Researcher: The surface this binder covers is a patch of beta strands and flanking loops on a PEP-CTERM protein-sorting domain-containing protein from Roseateles. It mixes aromatic, aliphatic and acidic side chains.

The target is: MFKQAAALLLSGAALLASSLAHADTVWAWSYSGSGVTASGTLTTGGAALVPEDILSISGTRNGQTILGLVPLGEDSNFLYDNKFVNDGAYFSEAGLLFDVGGGDAGHFNVYFFEGQHFDLQVIDGQAIEIPISFSVTAVPEAATYVYMALGLAGLGALSRRRRGVATSA

The starting minibinder, 67 residues long, is: MKEFVELLKKRALFLGPENEKAQELIDNLDNPEKYAEIYEELYEEWKKGKSDPLLVKRAKRYLKEIQ

Predicted starting complex, target first:
């Protein structure tokens, strides 16, 4: 009994540890300014203690669905790097560029410049720069959720075993 | 290649000769001290909402390379 329970727990921990070693970090973000609200998530390969490539972004801006990042070099209106760091500035002066559809006018640059965050759009050569308040909250890692689930499953299994045996009889 | 220099030149061309700061920046790409002076004036105008945001960002990007 003890050896079988220990083997199951060790096997489960090994599988979870392997998955955790490869899991992306998810960041919940939001921003607002005059005439703009946006929110969503982005992912990085690590904890973003130094600038890291943004692997994906999703959410909405003013009710428009964010379709993804604009790949580097795809829009010559912007100097963007698509990098994130969890440091309160979050972005370089270059920042990220995301797409909500509708061609180049649907590209939005989010960056940190001279102590302020901005949302920038270009329509027919006209630059529309909006000061914004940008915030980030880390989403708990998958490991934390799985660890909590294992604890709950273990308690539930013990409870069901006692109830199931009594009821079946 | 420094594609941001080409973007700066393209923006100055788009803004046209009436944008004196843009033209002064382009005319002084090889003069770091003068370029920095022009950028400081452009930055002060930007704080007042009077400068083109793309010009400001591109101009600062180049300034960081030549300092």
């Amino acid at each position: 009994m003890f050896k079988q329970a220990a083997a199951l727990l060790l096997s489960g921990a090994a599988l979870l540890a392997s998955s955790l070693a490869h899991a992306d970090t998810v960041w919940a973000w939001s921003y607002s300014g005059s005439g703009v609200t946006a929110s969503g998530t982005l992912t990085t390969g690590g904890a973003a203690l130094v600038p890291e490539d943004i692997l994906s972004i999703s959410g909405t801006r003013n009710g428009q669905t964010i379709l993804g990042l604009v790949p580097l070099g795809e829009d010559s209106n912007f100097l963007y790097d698509n990098k994130f760091v969890n440091d309160g500035a979050y972005f370089s002066e270059a920042g990220l560029l995301f797409d909500v559809g509708g061609g180049d006018a649907g590209h939005f640059n989010v960056y940190f410049f001279e102590g302020q965050h901005f949302d920038l759009q270009v329509i027919d050569g006209q630059a529309i720069e909006i000061p914004i308040s940008f915030s980030v909250t880390a989403v708990p890692e998958a490991a934390t959720y799985v660890y909590m689930a294992l604890g709950l499953a273990g308690l539930g299994a013990l409870s069901r075993r006692r109830r199931g045996v009594a009821t079946s009889a | 290649m420094k594609e941001f220099v080409e973007l700066l030149k393209k923006r100055a061309l788009f803004l046209g000769p009436e944008n004196e700061k843009a033209q002064e920046l382009i005319d002084n790409l090889d003069n770091p001290e003068k370029y920095a002076e022009i950028y400081e004036e452009l930055y002060e105008e930007w704080k007042k909402g009077k400068s083109d945001p793309l010009l400001v960002k591109r101009a600062k990007r180049y300034l960081k390379e030549i300092q």

How do they meet?

Modeller: The structures are predictions, and every outcome is computed from their interfaces rather than measured. Binder helix 1 lies against the target loops carrying Leu79 and Gly125, and helix 3 meets the target's Phe113 and Glu114. Helix 4 crosses the strands and reaches the target's Glu93. Residues numbered up to 67 here are the binder's, and all higher numbers are the target's.

Researcher: What does p.Tyr39Lys/p.Trp46Asn/p.Val56Tyr do?

Modeller: It gives a large predicted loss against the baseline, meaning the best design so far, and has no reliable pose. Trp46 in helix 3 normally rests on the target's Phe113, Glu114 and Phe118 and hydrogen-bonds to Glu129. Asparagine probably cannot cover that surface, though the other mutations also border Phe113 and may contribute.

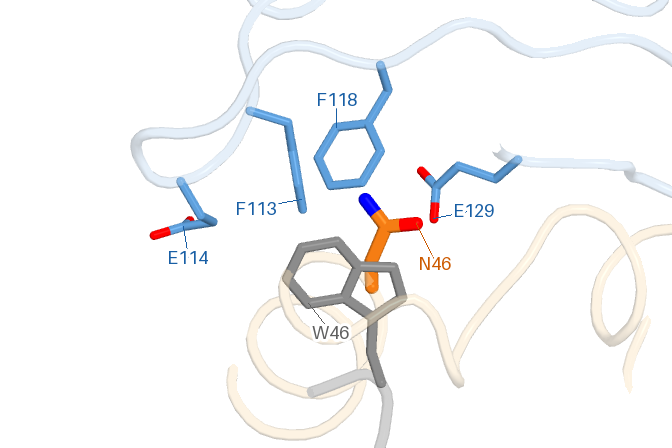
Mutation p.Trp46Asn is overlaid on the baseline pose, with the old side chain gray, the new one orange, and target Phe113, Glu114, Phe118 and Glu129 blue. Dashes in these pictures mark polar contacts in a single prediction; the description keeps to bonds found in a majority of the models.

Researcher: And p.Asp52Thr/p.Lys57Glu/p.Lys60Ile?

Modeller: That is expected to reduce affinity sharply, and its placement is uncertain. In the baseline's helix 4, Lys57 hydrogen-bonds to the target's Asn109 and Glu93 backbone while lying on Tyr111 and Phe113, and Lys60 forms salt bridges with Glu93 and Glu114. Removing both positive charges and adding a negative one plausibly suits this acidic region poorly.

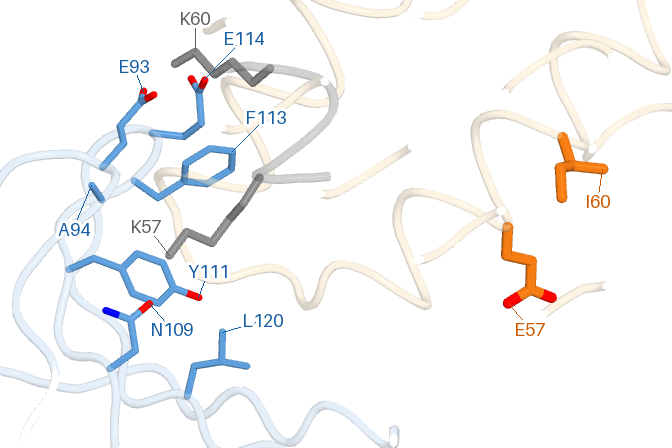
Mutations p.Lys57Glu/p.Lys60Ile are overlaid on the baseline pose near target Glu93, Asn109, Tyr111, Phe113 and Glu114.

Researcher: How about p.Leu7Glu/p.Phe14Leu/p.Arg58Met?

Modeller: It brings a predicted gain and becomes the baseline. In helix 1, Glu7 only grazes the target loop where leucine sat, while Leu14 stays on Gly125. Met58 keeps arginine's contact with Leu79 but loses its bond to the Asn77 backbone. Meanwhile, binder Lys57 gains hydrogen bonds to the backbone of Leu79 and Ala94. Better seating of that lysine may be the benefit, but no single mutation can be credited.

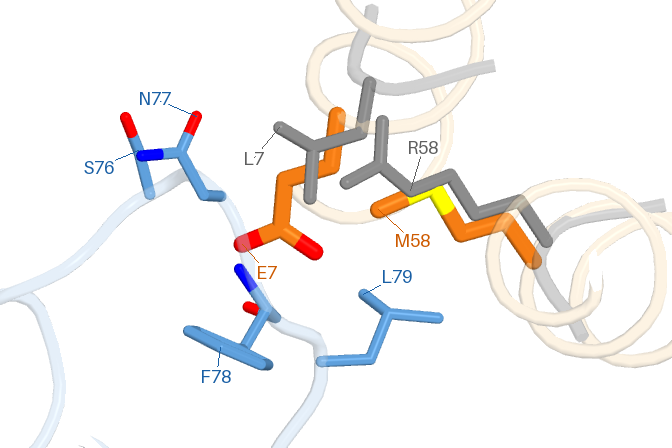
Mutations p.Leu7Glu/p.Arg58Met appear beside target Ser76, Asn77, Phe78 and Leu79.

Researcher: What happens with p.Phe4Ala/p.Arg11Phe/p.Tyr43Arg?

Modeller: A large loss is predicted, with no dependable pose. The variant replaces Phe4, which leans on target Leu79, Arg11, which bonds to the Gly125 backbone, and Tyr43, which bonds to Glu114. Any of these removals could matter.

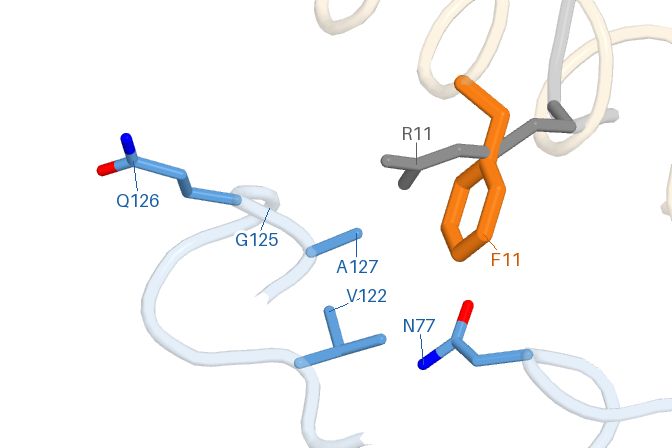
Mutation p.Arg11Phe is shown with target Asn77, Val122, Gly125, Gln126 and Ala127.

Researcher: And p.Met58Gln alone?

Modeller: Predicted affinity is about unchanged, so Met58 stays. Glutamine exchanges packing against target Leu79 for a hydrogen bond to the Asn77 backbone, apparently an even trade.

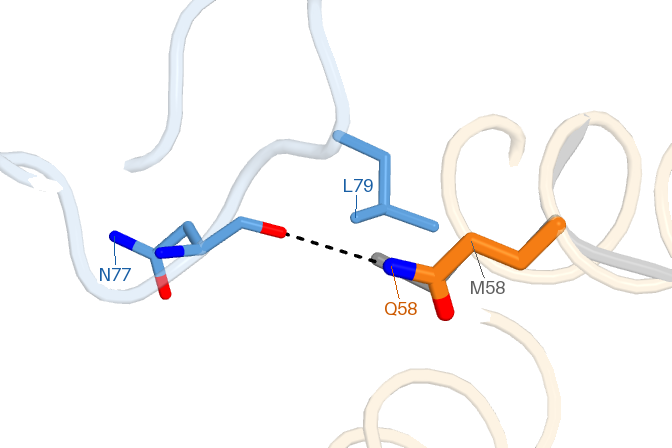
Mutation p.Met58Gln is drawn beside target Asn77 and Leu79.

Researcher: What of p.Glu7Met/p.Arg11Thr/p.Leu54Met?

Modeller: It is expected to reduce affinity greatly. Met7 settles on target Leu79, but the short Thr11 loses arginine's bond to Gly125, and position 54 shifts from Leu120 to Phe78. Binder Lys60 also loses its salt bridge to Glu93. The lost polar contacts may outweigh the new packing.

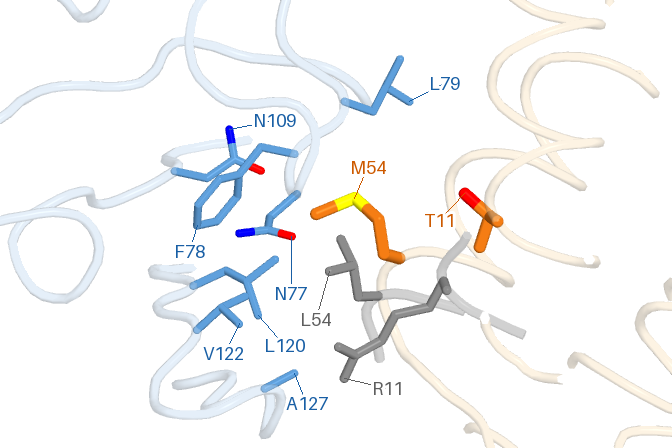
Mutations p.Arg11Thr/p.Leu54Met appear with target Asn77, Phe78, Leu120 and Val122.

Researcher: How does p.Arg61Ile fare?

Modeller: It is expected to enhance affinity and is carried forward. Arg61 in helix 4 lies against target Leu79 alone, whereas isoleucine also reaches Glu93 and Ala94. A compact, branched hydrophobic side chain seems to fit better between these loops. Elsewhere, binder Tyr43 gains packing against Phe113, while Lys60 loses its packing against Glu93.

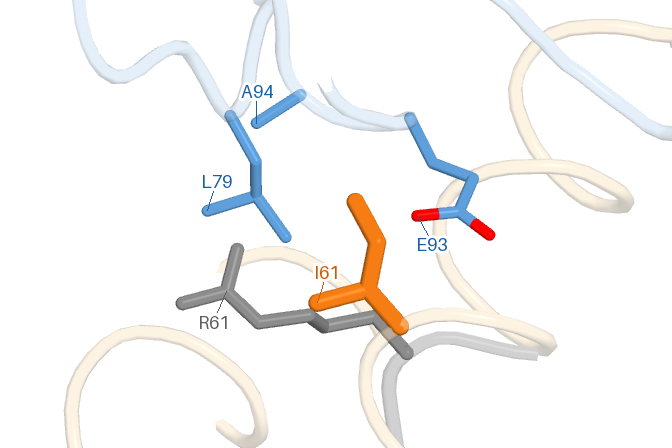
Mutation p.Arg61Ile is shown among target Leu79, Glu93 and Ala94.

Researcher: And p.Lys10Ser/p.Arg11Phe/p.Lys64His?

Modeller: The result is a large predicted loss, without a trustworthy pose. Baseline Lys10 only brushes target Ser76, but Arg11 bonds to Gly125 and Lys64 pairs with Glu93. A phenylalanine side chain cannot donate that hydrogen bond, and histidine is usually neutral, though their effects cannot be separated here.

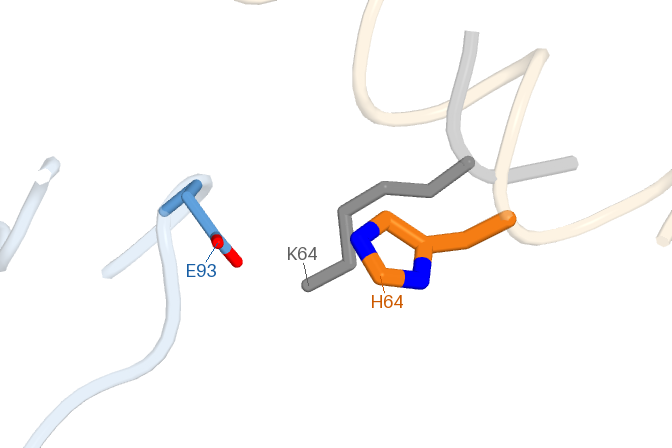
Mutation p.Lys64His is drawn with target Glu93.

Researcher: What does p.Val56Ile do?

Modeller: It is expected to reduce affinity substantially. Both side chains sit on target Phe113 from helix 4, so the contacts do not explain the result. There may be little room for the added carbon.

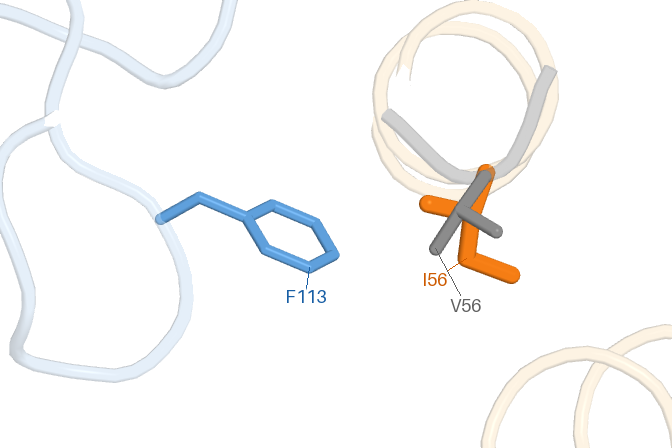
Mutation p.Val56Ile appears beside target Phe113.

Researcher: And p.Glu3Asp?

Modeller: The prediction hardly moves, and Glu3 is retained. Either acid in helix 1 merely skims target Leu79, so shortening it probably disturbs little.

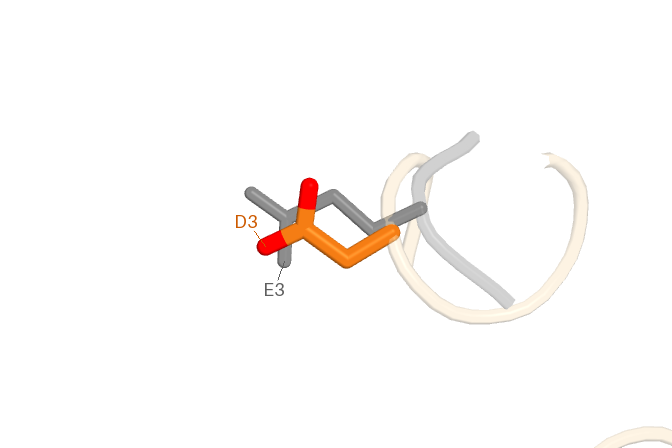
Mutation p.Glu3Asp is shown with no target residue close enough to draw.

Researcher: What about p.Asn19Lys/p.Trp46Arg/p.Leu54Ile?

Modeller: That gives a large predicted loss. Arg46 keeps contact with the target's Phe113 and Phe118, bonds to Tyr111 and forms a salt bridge with Glu129, all of which looks favorable. Position 54 moves from Phe78 to Leu120, binder Pro53 loses Leu120, and loop position 19 has no lasting contact either way. The contacts give no clear explanation, although arginine may be a poor substitute for a broad aromatic ring.

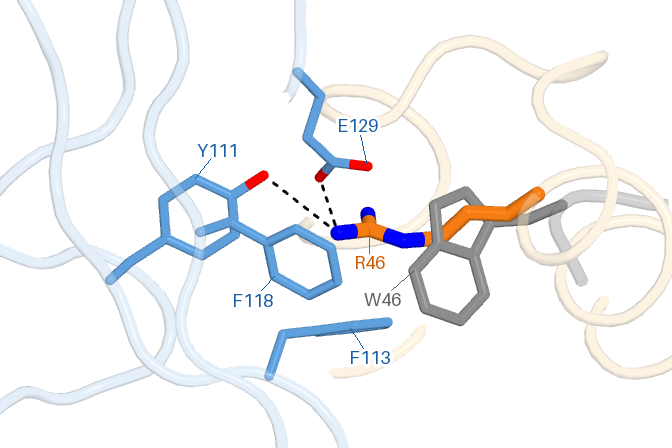
Mutation p.Trp46Arg is drawn with target Tyr111, Phe113, Phe118 and Glu129.

Researcher: How does p.Phe4Ile/p.Leu14Phe/p.Met58Gln compare?

Modeller: A predicted gain makes it the new baseline. Ile4 and the restored Phe14 keep their positions' contacts with target Leu79 and Gly125, respectively. Gln58 now lies against Phe78 as well as Leu79, and its amide bonds to the Leu79 backbone. That may help, but the same mutation was neutral alone on an earlier baseline, so any benefit would seem to depend on its surroundings, perhaps including Ile61.

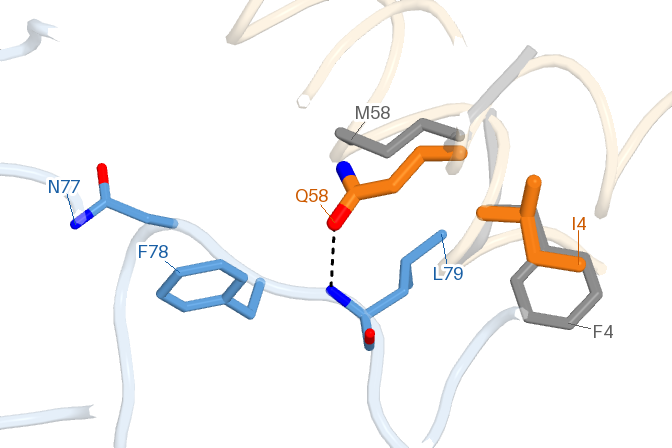
Mutations p.Phe4Ile/p.Met58Gln appear beside target Asn77, Phe78 and Leu79.

Researcher: And p.Glu7Trp/p.Tyr43Phe/p.Pro53Val?

Modeller: This variant is expected to reduce affinity markedly. Trp7 adds hydrogen bonds to the target backbone at Ser76 and Asn77, but binder Lys10 loses its own to Ser76. Phe43 lacks the hydroxyl for bonding to Glu114, and Val53 gives up proline's contacts with Leu120 and Ala127. Binder Trp46 also loses Phe118 and its bond to Glu129. A looser fit over the strands may be the main cost.

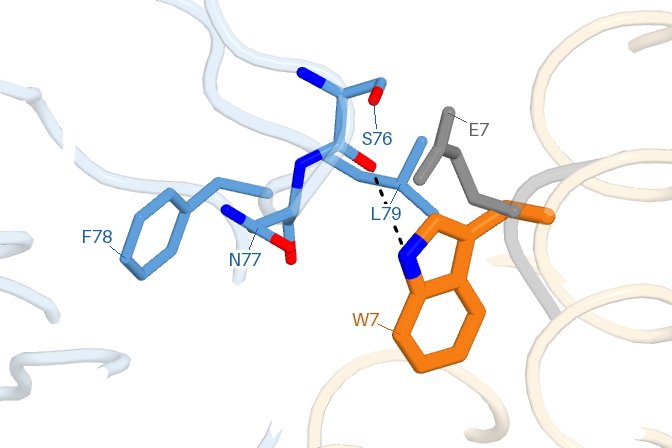
Mutation p.Glu7Trp is shown with target Ser76, Asn77, Phe78 and Leu79.

Researcher: What comes of p.Phe14Tyr/p.Lys57Thr/p.Lys64Gln?

Modeller: A large predicted loss, with no convincing placement. Baseline Lys57 stretches over the target's Tyr111 and Phe113 and bonds to Asn109 and the backbone of Leu79, Glu93 and Ala94. Threonine is probably too short to do this, although the accompanying mutations prevent a firm attribution.

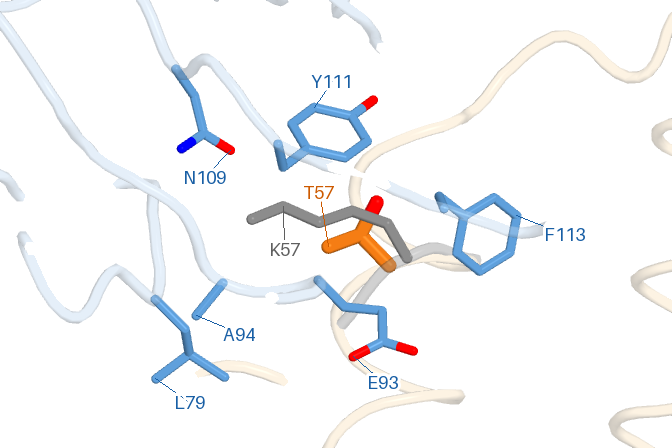
Mutation p.Lys57Thr is overlaid on the baseline pose among target Leu79, Glu93, Ala94, Asn109, Tyr111 and Phe113.

Researcher: And p.Phe14Asp?

Modeller: Modelled affinity stays level, and the baseline keeps Phe14. Aspartate gives up the ring's contact with target Gly125 and just grazes Asn77, while binder Lys10 gains packing against Ser76. The ring appears dispensable.

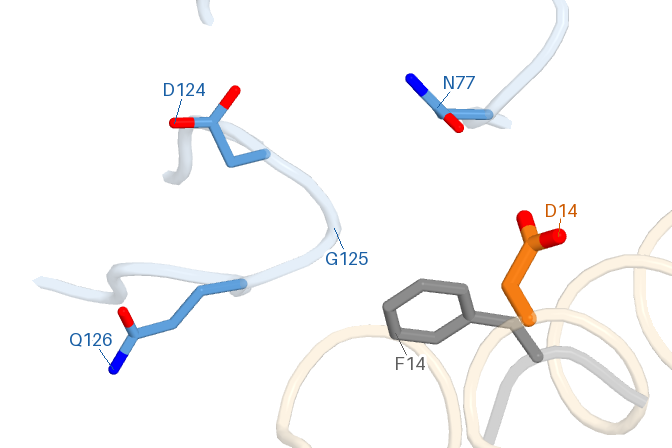
Mutation p.Phe14Asp appears near target Asn77, Asp124, Gly125 and Gln126.

Researcher: What does p.Ile61Asn do?

Modeller: It is expected to reduce affinity steeply. Asparagine scarcely reaches target Leu79 and loses isoleucine's contacts with Glu93 and Ala94. Binder Gln58 also loses Phe78 and its backbone bond to Leu79, and Tyr43 loses Phe113. A salt bridge gained between Lys60 and Glu93 does not compensate. Hydrophobic packing at position 61 may therefore steady the surrounding interface.

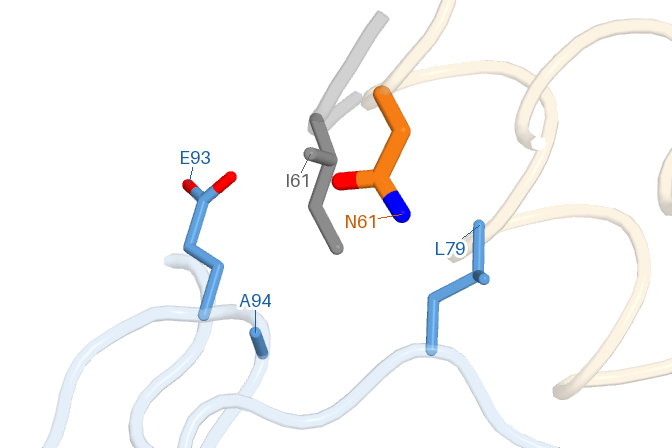
Mutation p.Ile61Asn is drawn among target Leu79, Glu93 and Ala94.

Researcher: How about p.Lys64Asn?

Modeller: No appreciable change is predicted, so Lys64 remains. Near the end of helix 4, asparagine replaces the salt bridge to target Glu93 with a hydrogen bond. Binder Lys60 takes up a salt bridge to that glutamate, which may make up the difference.

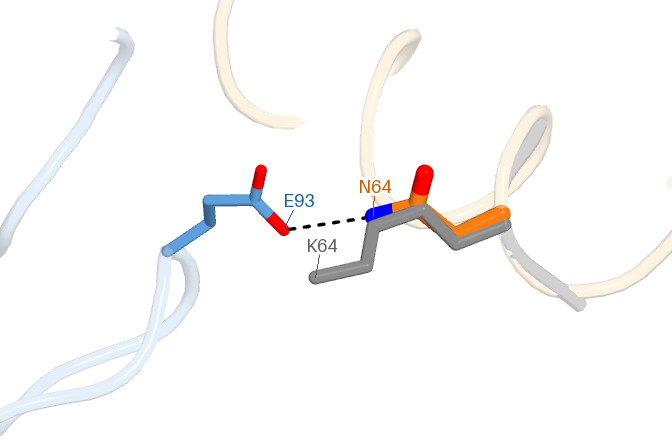
Mutation p.Lys64Asn is shown beside target Glu93.

Researcher: And p.Lys57Asp/p.Gln58Phe/p.Lys64Asn?

Modeller: The predicted loss is large, and the pose is unresolved. Since p.Lys64Asn is neutral alone, suspicion falls on the other two. Asp57 would offer a short, negative side chain to a site that accepts hydrogen bonds from lysine, and Phe58 cannot reproduce glutamine's bond to the target's Leu79 backbone.

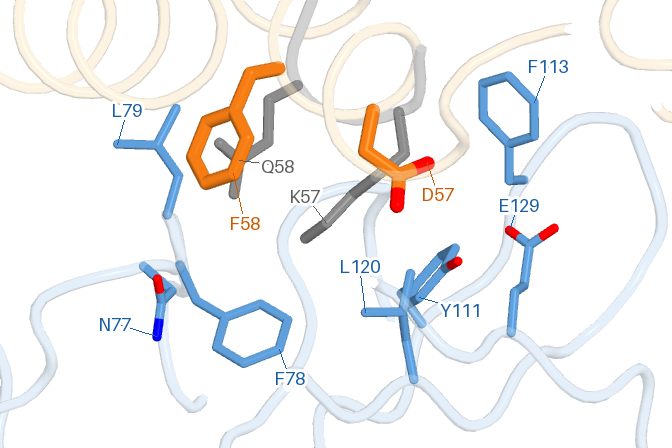
Mutations p.Lys57Asp/p.Gln58Phe are overlaid on the baseline pose near target Phe78, Leu79, Tyr111 and Phe113.

Researcher: What happens with p.Trp46Tyr/p.Asp52Asn/p.Leu54Ile?

Modeller: It is expected to reduce affinity considerably. Tyr46 keeps the target's Phe113 and Glu129 but no longer reaches Phe118. Ile54 leaves Asn77 and adds Leu120 and Ala127, while loop position 52 still only brushes Ala127. Farther away, binder Arg11 gains contact with Asn77 but loses its Gly125 bond, Ile4 loses Leu79, and Tyr43 loses its Glu114 bond. Such scattered changes suggest that the whole binder sits differently.

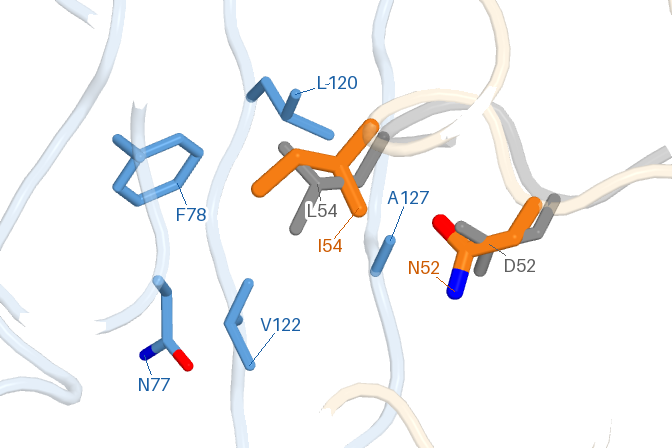
Mutations p.Asp52Asn/p.Leu54Ile appear with target Asn77, Phe78, Leu120, Val122 and Ala127.

Researcher: Which design ranks highest overall?

Modeller: The one differing from the start by p.Phe4Ile/p.Leu7Glu/p.Arg58Gln/p.Arg61Ile. It shows a large predicted gain over the starting design, and its interface is modelled with confidence.

Its sequence is: MKEIVEELKKRALFLGPENEKAQELIDNLDNPEKYAEIYEELYEEWKKGKSDPLLVKQAKIYLKEIQ

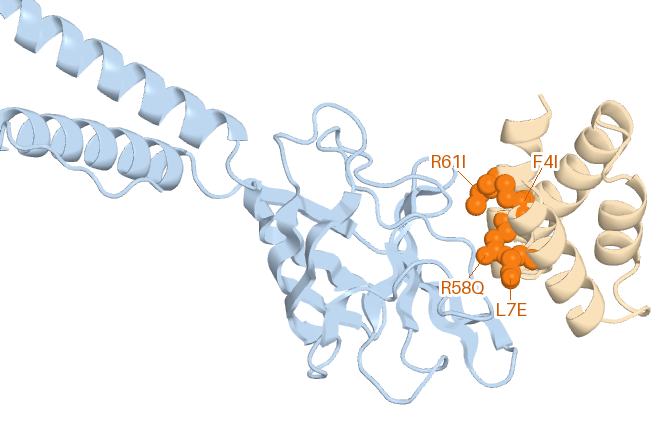
The whole final complex shows the target in pale blue and the binder in pale orange, with side chains that differ from the start as orange spheres.

Researcher: So what does this target want from a binder?

Modeller: The predictions favor an interface centered on helix 4. Single mutations give the clearest evidence: position 61 prefers hydrophobic isoleucine to arginine or asparagine between the target's Leu79, Glu93 and Ala94, and position 56 prefers valine to the larger isoleucine against Phe113. Position 58 accommodates methionine or glutamine along the Leu79 loop.

Combined mutations suggest, less directly, keeping a long, positive lysine at 57 for the target's Asn109 and nearby backbone, a broad tryptophan at 46 across Phe113 and Phe118, and hydrogen-bond donors at Arg11 and Tyr43. They also favor keeping Pro53 and Leu54 for packing and Lys60 for the target's glutamates. Positions 3, 14 and 64 each tolerate the substitution tried alone.

The predictions disfavor acidic or short residues at 57, a small polar residue at 61 and extra bulk at 56. They also caution against judging a mutation by its new hydrogen bonds or salt bridges, since several variants gain these, lose contacts elsewhere and rank far lower.